Fitting a nanobody to a Rhodococcus antitoxin domain

A surface that mixes oily side chains, charged groups and exposed backbone makes competing demands on a binder. The oily parts favor being covered, while polar groups give up their water readily only when offered a suitable partner. Such is the site here, on an antitoxin Xre/MbcA/ParS-like toxin-binding domain-containing protein from Rhodococcus, and the sequence shown may be just one domain of it. Every complex described is a computer model, and every outcome is a prediction drawn from those models, not a measurement.

Target sequence: MLYPNHPDADLRLKALREKVSLIRLPRGLNWEYPAFQFDIAARAVIPIAAYANVDLKAETDPWGALAWWETPIRIAGAQTPLELLARGQLTTRLVDILTAMRRQAM

Starting nanobody: QVQLVESGGGLVQPGGSLRLSCAASGSDFRYNSMGWYRQAPGKQRELVAHIVSAGNTNYADSVKGRFTISRDNAKNTVYLQMNSLKPEDTAVYYCNERDPFKLGVGIASPDSYTSWGQGTQVTVSS

Backbone model:
């Protein structure tokens, strides 16, 4: 059974807003992309990683963005955002809290 | 494969100093974060000091002002300068490296993301 006539505005807004923001770092004559940003099996950018990288301005400040991903979080038992991502525990709410704290400290 | 070799541990009197070193091989050190952890008998391993690839540092409250983490990317080495040592600093100290190029969703083994040294004993006793 099909349920027509309800355009999914969230999905279309996501597709229009899916500006892929990625950390890339120079290596010789090429660029290398940290693998944590990708779901290898799905061959796709991980949505929560792209979400965080927008606020971190990863295209223009890749080292600053990487530093955020590598920094232990005191309230998470010294886990890093990378470790939370790998465990499926990084949420948009937590990203918003942590990026707001980073902007205050900068 | 990444190898981490700690050195510089030993026996020291309270108030003394030690400098730990951790030499890394098999990785592009400059992209990786480095940390020192410690584990006392019967206790869980705890973060002591951490330094990200860009050089920013973080410390456990119990060591702030006494310990300094630093890195030398040309030598693939991270250091922990430990001053004003106390008996409660007695532990095995482990070096840790995390490689952001090796972690991703759908990777079967996250163990390749992080590497640990074998540890070096620090004993602070009269």

Residues are numbered sequentially along each chain, without an antibody numbering scheme. The binder's three variable loops are CDR1, CDR2 and CDR3. At the start, CDR1 lies near the target's R27 and W63, CDR2 near its E70 and P72, and CDR3 along the stretch from its E32 to I40 and the helix carrying its E83. Each candidate is made from the working design, the best so far, and compared with it. Replacements are always in the binder.

What happens when G104V and I107S are made together in CDR3? Result: computed binding goes up, and this becomes the working design. G104 only grazes the target's A35, F36 and F38, and the new valine grazes its I40, while position 107 gives up a faint contact with I40. Next door, the binder's V105 gains contact with the target's F36 and L85. The loop may settle better against this oily patch, but neither replacement can be credited alone.

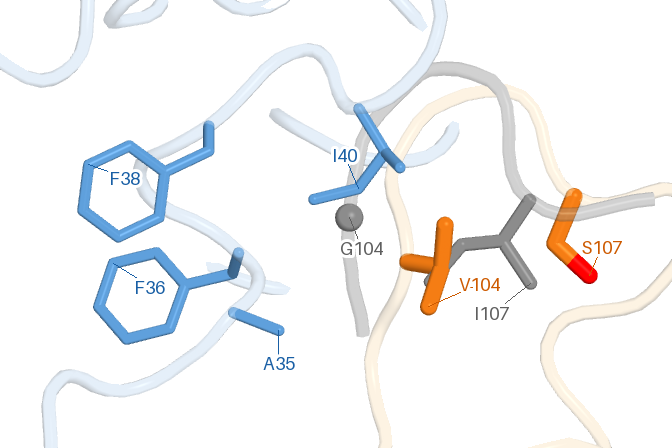
G104V and I107S near the target's A35, F36, F38 and I40, with old side chains gray, new ones orange and target residues blue. Throughout, dashed lines are the polar contacts of just the one model drawn; the description keeps to bonds found in a majority of the models.

How does R30K, an exchange of positive side chains in CDR1, fare? Result: predicted binding is about the same, and the working design stays as it is. The arginine only brushes the target's W63, and the lysine has no lasting contact, so there seems to be little at stake in this exchange.

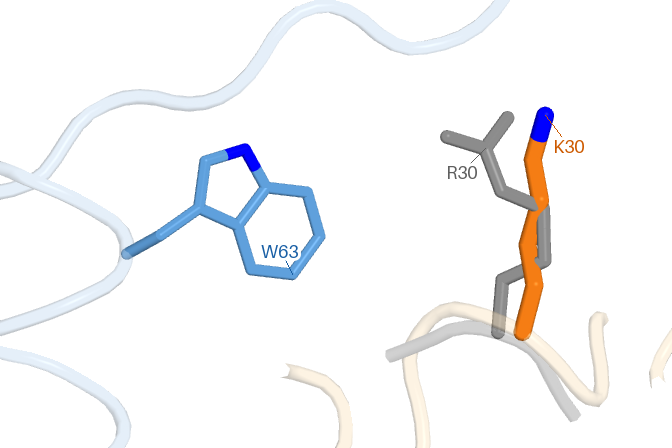
R30K beside the target's W63.

What about R30V in CDR1 together with R98Y in CDR3? Result: the predicted effect is strongly negative, and the pair is dropped. The model cannot place this binder reliably, so its new contacts are unknown. R98 had formed a salt bridge, a pairing of opposite charges, with the target's E83. Losing that is a plausible cause, though this candidate cannot separate it from the change at position 30.

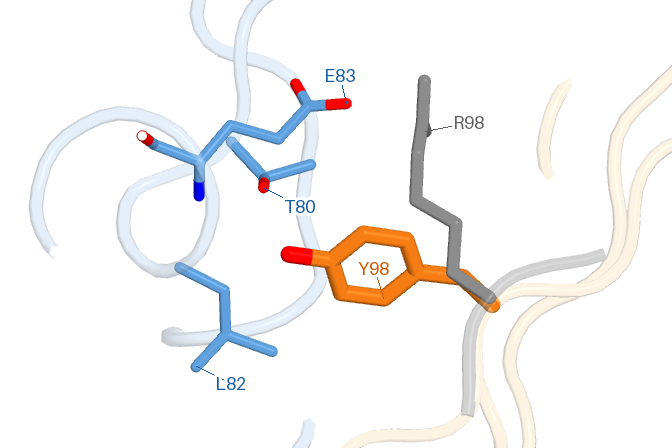
R98Y with the target's T80, L82 and E83.

What does F101Y, which adds a hydroxyl to a CDR3 ring, do? Result: the candidate is predicted to bind more weakly, so phenylalanine stays. F101 rests against the target's L25, R27, E32, Y33 and P34. Tyrosine gains a hydrogen bond to the backbone of E32 but loses L25, which suggests that the new bond does not repay the lost nonpolar contact.

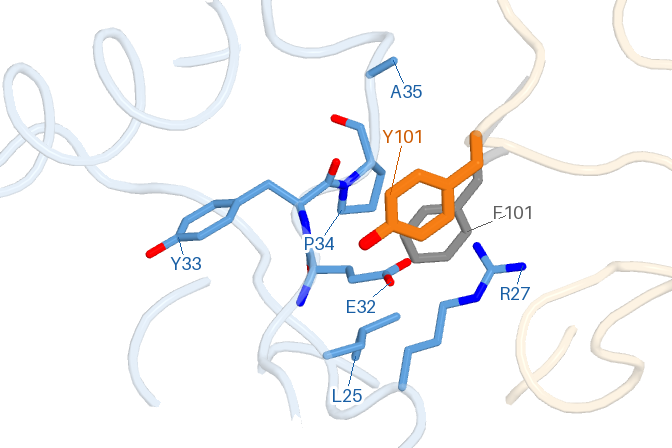
F101Y among the target's L25, R27, E32, Y33, P34 and A35.

How do D28L in CDR1 and V52M in CDR2 work together? Result: computed binding falls sharply, and neither is kept. No trustworthy arrangement of the complex emerges. Leucine cannot keep D28's salt bridge to the target's R27, and methionine may be too long for the spot where V52 meets the target's A67 and E70. Either or both could be responsible.

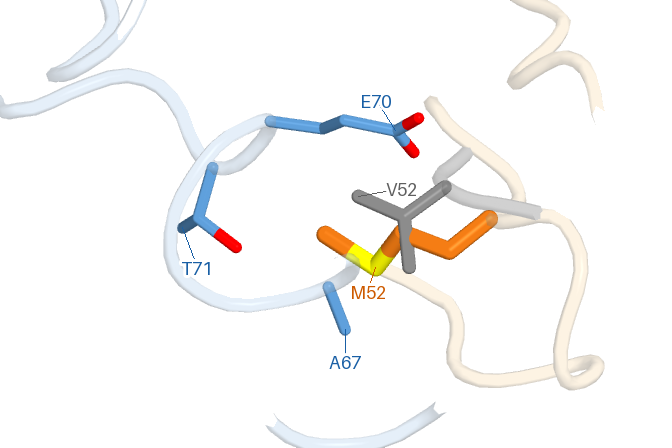
V52M with the target's A67, E70 and T71.

What follows from L103Y in CDR3? Result: it comes out behind in the prediction and is set aside. L103 touches the target's F36, L82 and A86 and makes a backbone hydrogen bond with F36. Tyrosine retains only the contact with L82. The larger side chain probably finds too little room and displaces the loop.

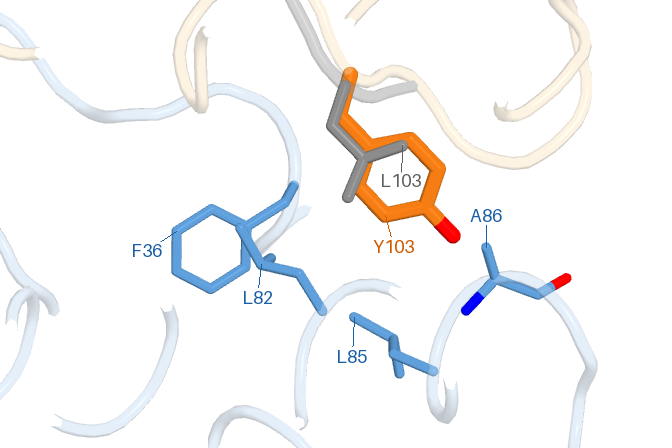
L103Y near the target's F36, L82, L85 and A86.

And Y113F, which takes a hydroxyl off a CDR3 ring? Result: the candidate is predicted to bind more tightly and becomes the working design. Tyrosine only skims the target's T80, L82 and E83, whereas phenylalanine settles against L82 and E83. The binder's R98 also gains close contact with E83. Without a hydroxyl to keep hydrated, the ring can presumably move nearer to the helix.

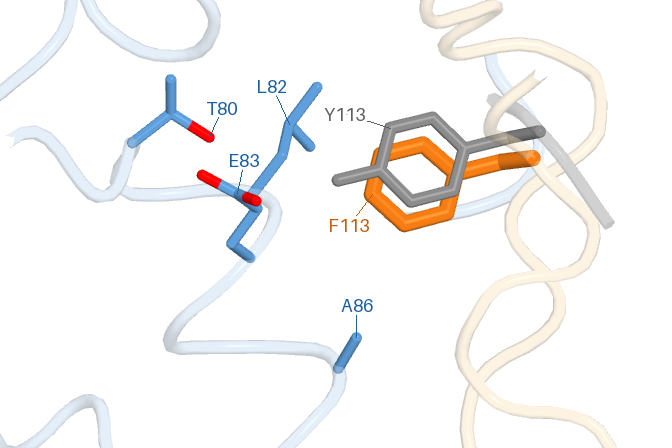
Y113F with the target's T80, L82, E83 and A86.

How does the design respond to F101L in CDR3? Result: computed binding goes down, and F101 is retained. Leucine keeps the target's E32 and P34 and reaches its Y3, but loses L25 and Y33. New contacts from the binder's R98 to the target's T80, and from V104 to the target's N5, do not appear to compensate. Taken with the tyrosine result, this suggests the site prefers a broad, flat, wholly nonpolar ring.

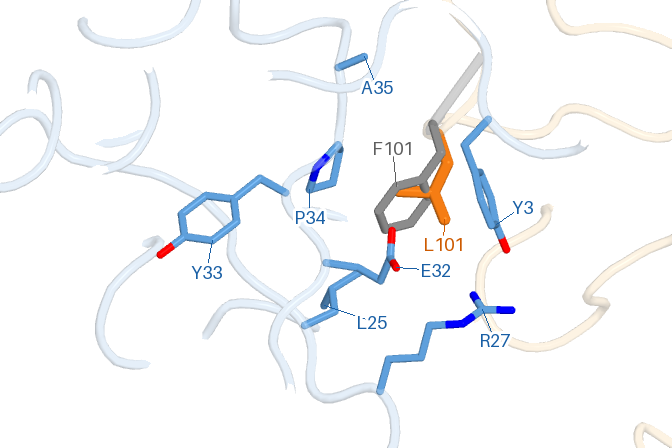
F101L among the target's Y3, L25, R27, E32, Y33 and P34.

What if CDR3 takes both P100L and V104T? Result: the pair falls far behind in the prediction and is discarded, with no dependable model of the complex. P100 had nestled against the target's F36 and L66, with a backbone hydrogen bond to its A35, while V104 lightly touched its I40. Removing proline may loosen the loop, and threonine brings a polar group toward oily residues, but the two effects cannot be told apart.

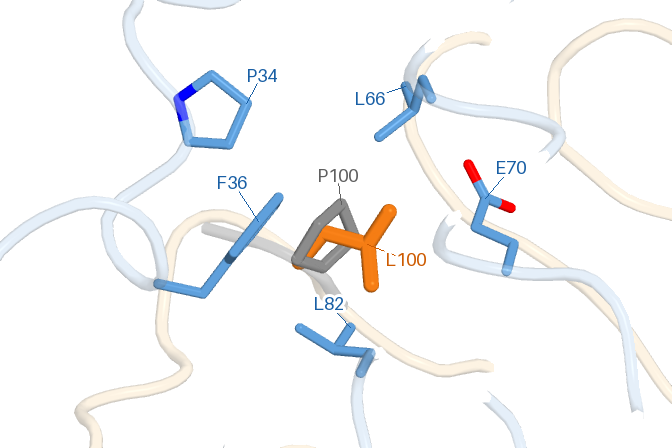
P100L with the target's P34, F36, L66, E70 and L82.

What is the effect of Y31L in CDR1? Result: the predicted effect is negative, so tyrosine remains. Y31 spans the target's L25 and W63 and hydrogen-bonds to the backbone of its P26, whereas leucine holds only W63. The binder's R30 gains a salt bridge with the target's E32, but D28 comes near that same negative charge, and CDR3 loses some contacts with the target's L25 and F36 while P100 gains a backbone bond to F36. The tyrosine seems to help position both loops.

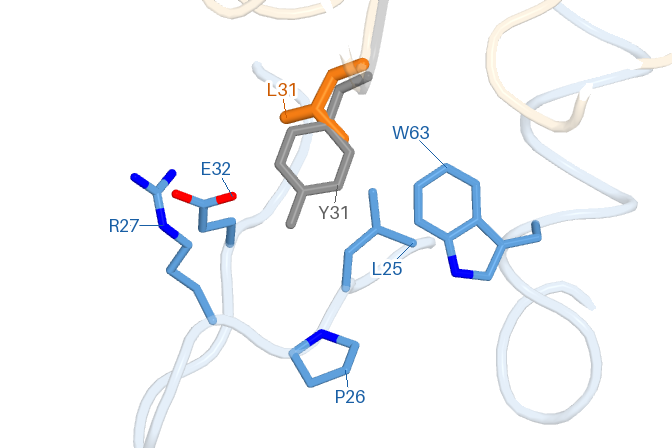
Y31L with the target's L25, P26, R27, E32 and W63.

How does H50I in CDR2 turn out? Result: it is predicted to bind much more weakly and is not kept. Histidine and isoleucine both lie against the target's P72, so the contacts do not explain the loss.

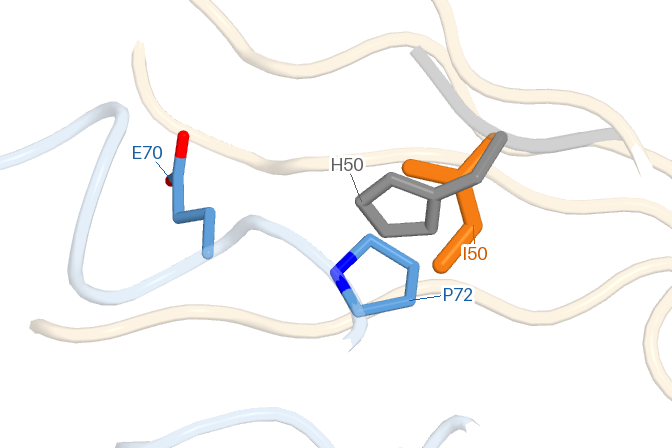
H50I beside the target's E70 and P72.

What comes of placing a negative charge in CDR1 with Y31D? Result: computed binding drops steeply, and Y31 stays. Aspartate forms a salt bridge with the target's R27, but the binder's D28 loses its own bridge to that arginine. The tyrosine's contacts with the target's L25, P26 and W63 also vanish. In effect, the design seems to exchange one salt bridge for another while giving up a useful ring.

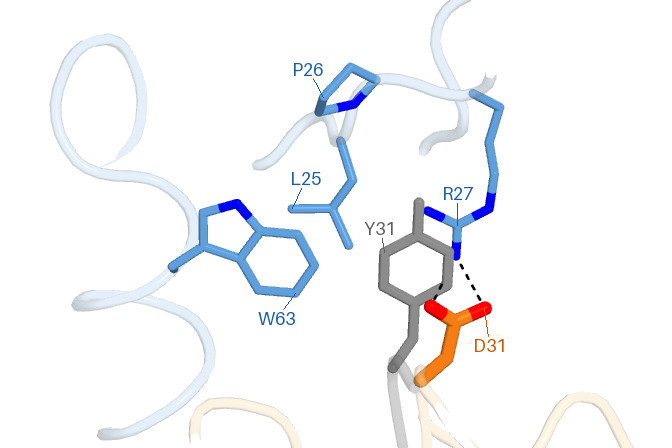
Y31D with the target's L25, P26, R27 and W63.

What does one added methyl group, S53T in CDR2, change? Result: the candidate comes out far behind in the prediction and is dropped. Serine hydrogen-bonds to the target's E70 through both its backbone and its side chain. Threonine loses these bonds and leans on the target's W63 instead. It still has a hydroxyl, but its branched shape probably spoils the approach to the glutamate.

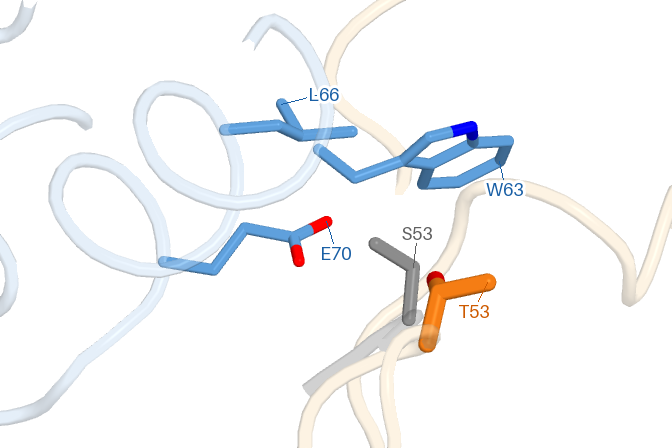
S53T with the target's W63, L66 and E70.

Where does S33L in CDR1 leave the design? Result: the predicted effect is heavily negative, so serine is retained. The model finds no convincing placement for this binder. S33 sits directly against the target's E70, where a bulky, oily leucine would likely crowd the charged group without offering it a partner.

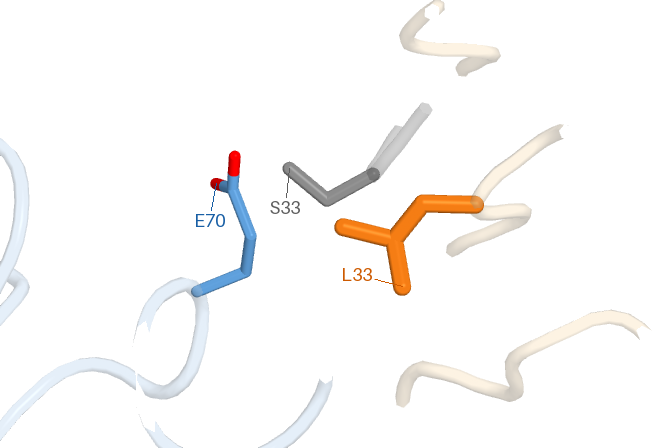
S33L beside the target's E70.

What happens when L103G removes a CDR3 side chain altogether? Result: computed binding rises greatly, and this is the new working design. Glycine gives up leucine's contacts with the target's L82 and A86 and its backbone bond to F36, and only brushes A35, F36 and I40. Its neighbors, however, rearrange. The binder's P100 and K102 gain backbone hydrogen bonds with the target's F36, and F101 reaches the target's R27. V105 lets go of the target's F36 and L85, against which V104 now lies. Since tyrosine here had the opposite predicted effect, the likely lesson is that bulk at this position hinders the loop, while flexible glycine lets it pair with the target's backbone.

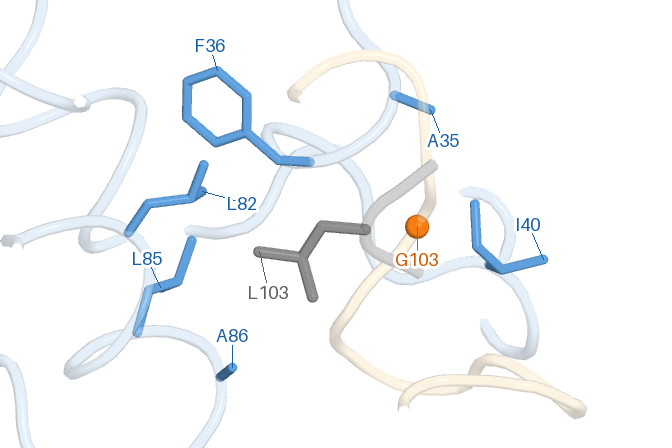
L103G with the target's A35, F36, I40, L82, L85 and A86.

How does R98Y in CDR3 behave on its own? Result: the candidate is predicted to bind far more weakly, and arginine stays. Tyrosine still touches the target's E83 and hydrogen-bonds to it, but the salt bridge is gone. New contacts from the binder's H50 to the backbone of the target's E70, and from F113 to the target's A86, do not offset this. A neutral hydrogen bond appears to be a poor substitute for the charge, which could also account for the earlier result with R30V.

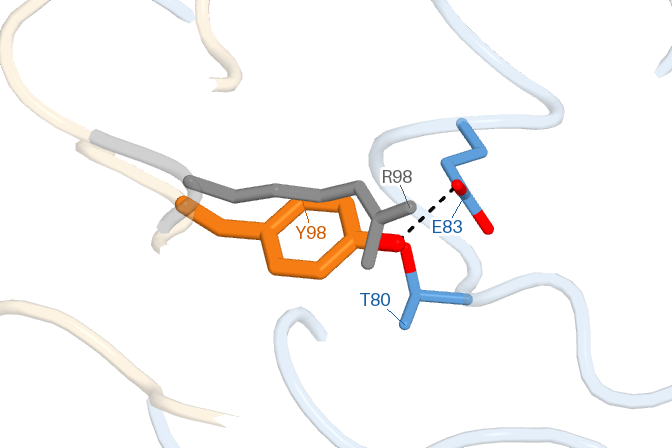
R98Y with the target's T80 and E83.

What about P100I combined with V104Y in CDR3? Result: computed binding goes down a long way, and both are discarded. The modelled complex is too uncertain to read. In the working design, P100 bonds to the backbone of the target's A35 and F36, and V104 fits against its F36, L85 and A86. Losing proline's rigidity or forcing in a large ring could each upset that arrangement, and neither is tested alone.

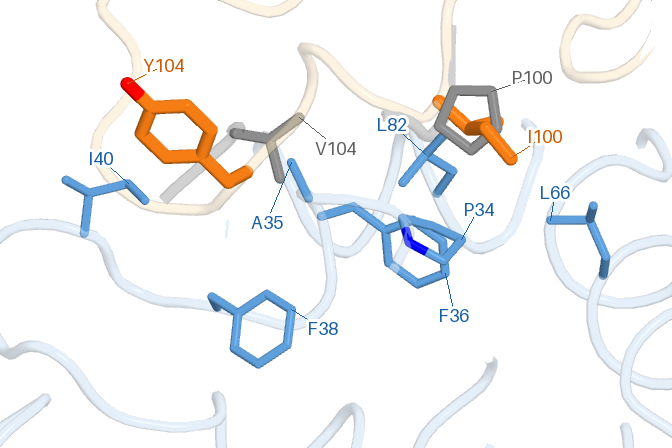
P100I and V104Y near the target's P34, A35, F36, I40, L66 and L82.

How does D28Q, which removes a CDR1 charge, compare? Result: it comes out behind in the prediction, so aspartate is kept. Glutamine gives up the salt bridge with the target's R27 and hydrogen-bonds to its Y3. The binder's Y31 trades its bond to the target's P26 for one to E32, and both Y31 and F101 lose touch with R27. The salt bridge may therefore also hold the arginine where these rings can reach it.

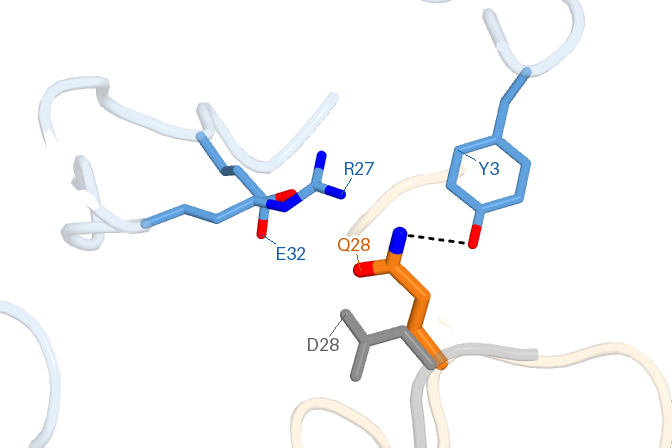
D28Q with the target's Y3, R27 and E32.

What does trimming a CDR1 hydroxyl with S33A do? Result: the predicted effect is negative, and serine stays. Alanine touches the target's E70 just as serine does, and the binder's H50 and F113 even gain contacts, so the contacts leave the decline unexplained. Given the leucine result, a side chain that is both small and polar may suit this spot beside the glutamate.

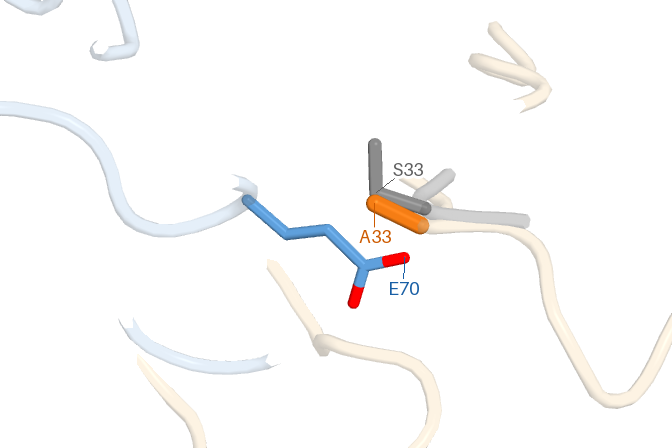
S33A beside the target's E70.

The best design overall carries L103G, G104V, I107S and Y113F, all in CDR3. It is predicted to bind much more tightly than the starting nanobody, and its interface is modelled with confidence.

Final sequence: QVQLVESGGGLVQPGGSLRLSCAASGSDFRYNSMGWYRQAPGKQRELVAHIVSAGNTNYADSVKGRFTISRDNAKNTVYLQMNSLKPEDTAVYYCNERDPFKGVVGSASPDSFTSWGQGTQVTVSS

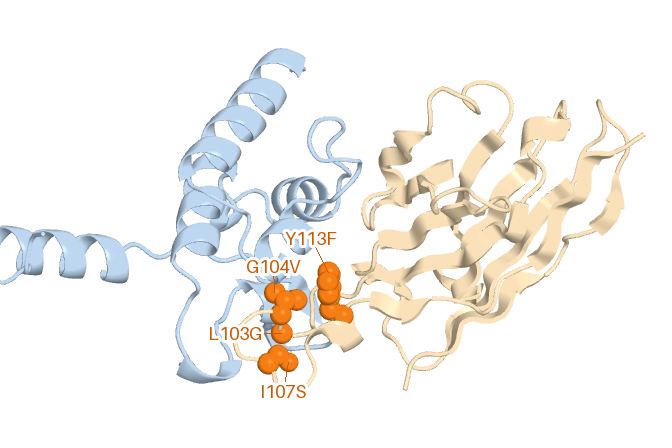
The final complex, with the target pale blue, the binder pale orange and the side chains that differ from the start as orange spheres.

For this target, the predictions favor a CDR3 that pairs backbone to backbone with the target's A35, F36, I40 and A41. Glycine at binder position 103 appears to make room for this, with P100 and V104 covering the target's F36, although those two are only ever changed alongside another position. Phenylalanine is favored at binder position 101, against the target's L25, Y33 and P34, and at 113, against its L82. The binder's Y31 supplies a ring for the target's L25 and W63 and a hydrogen bond to its P26.

Around that core, the predictions favor opposite charges, with the binder's D28 facing the target's R27 and its R98 facing the target's E83. They also favor serines at binder positions 33 and 53 beside the target's E70, and histidine at 50 over the target's P72. They argue against bulk at 33 or 103, branching at 53, hydroxyls on the rings at 101 and 113, smaller substitutes for the rings at 31 and 101, and trading either of those salt bridges for a neutral hydrogen bond.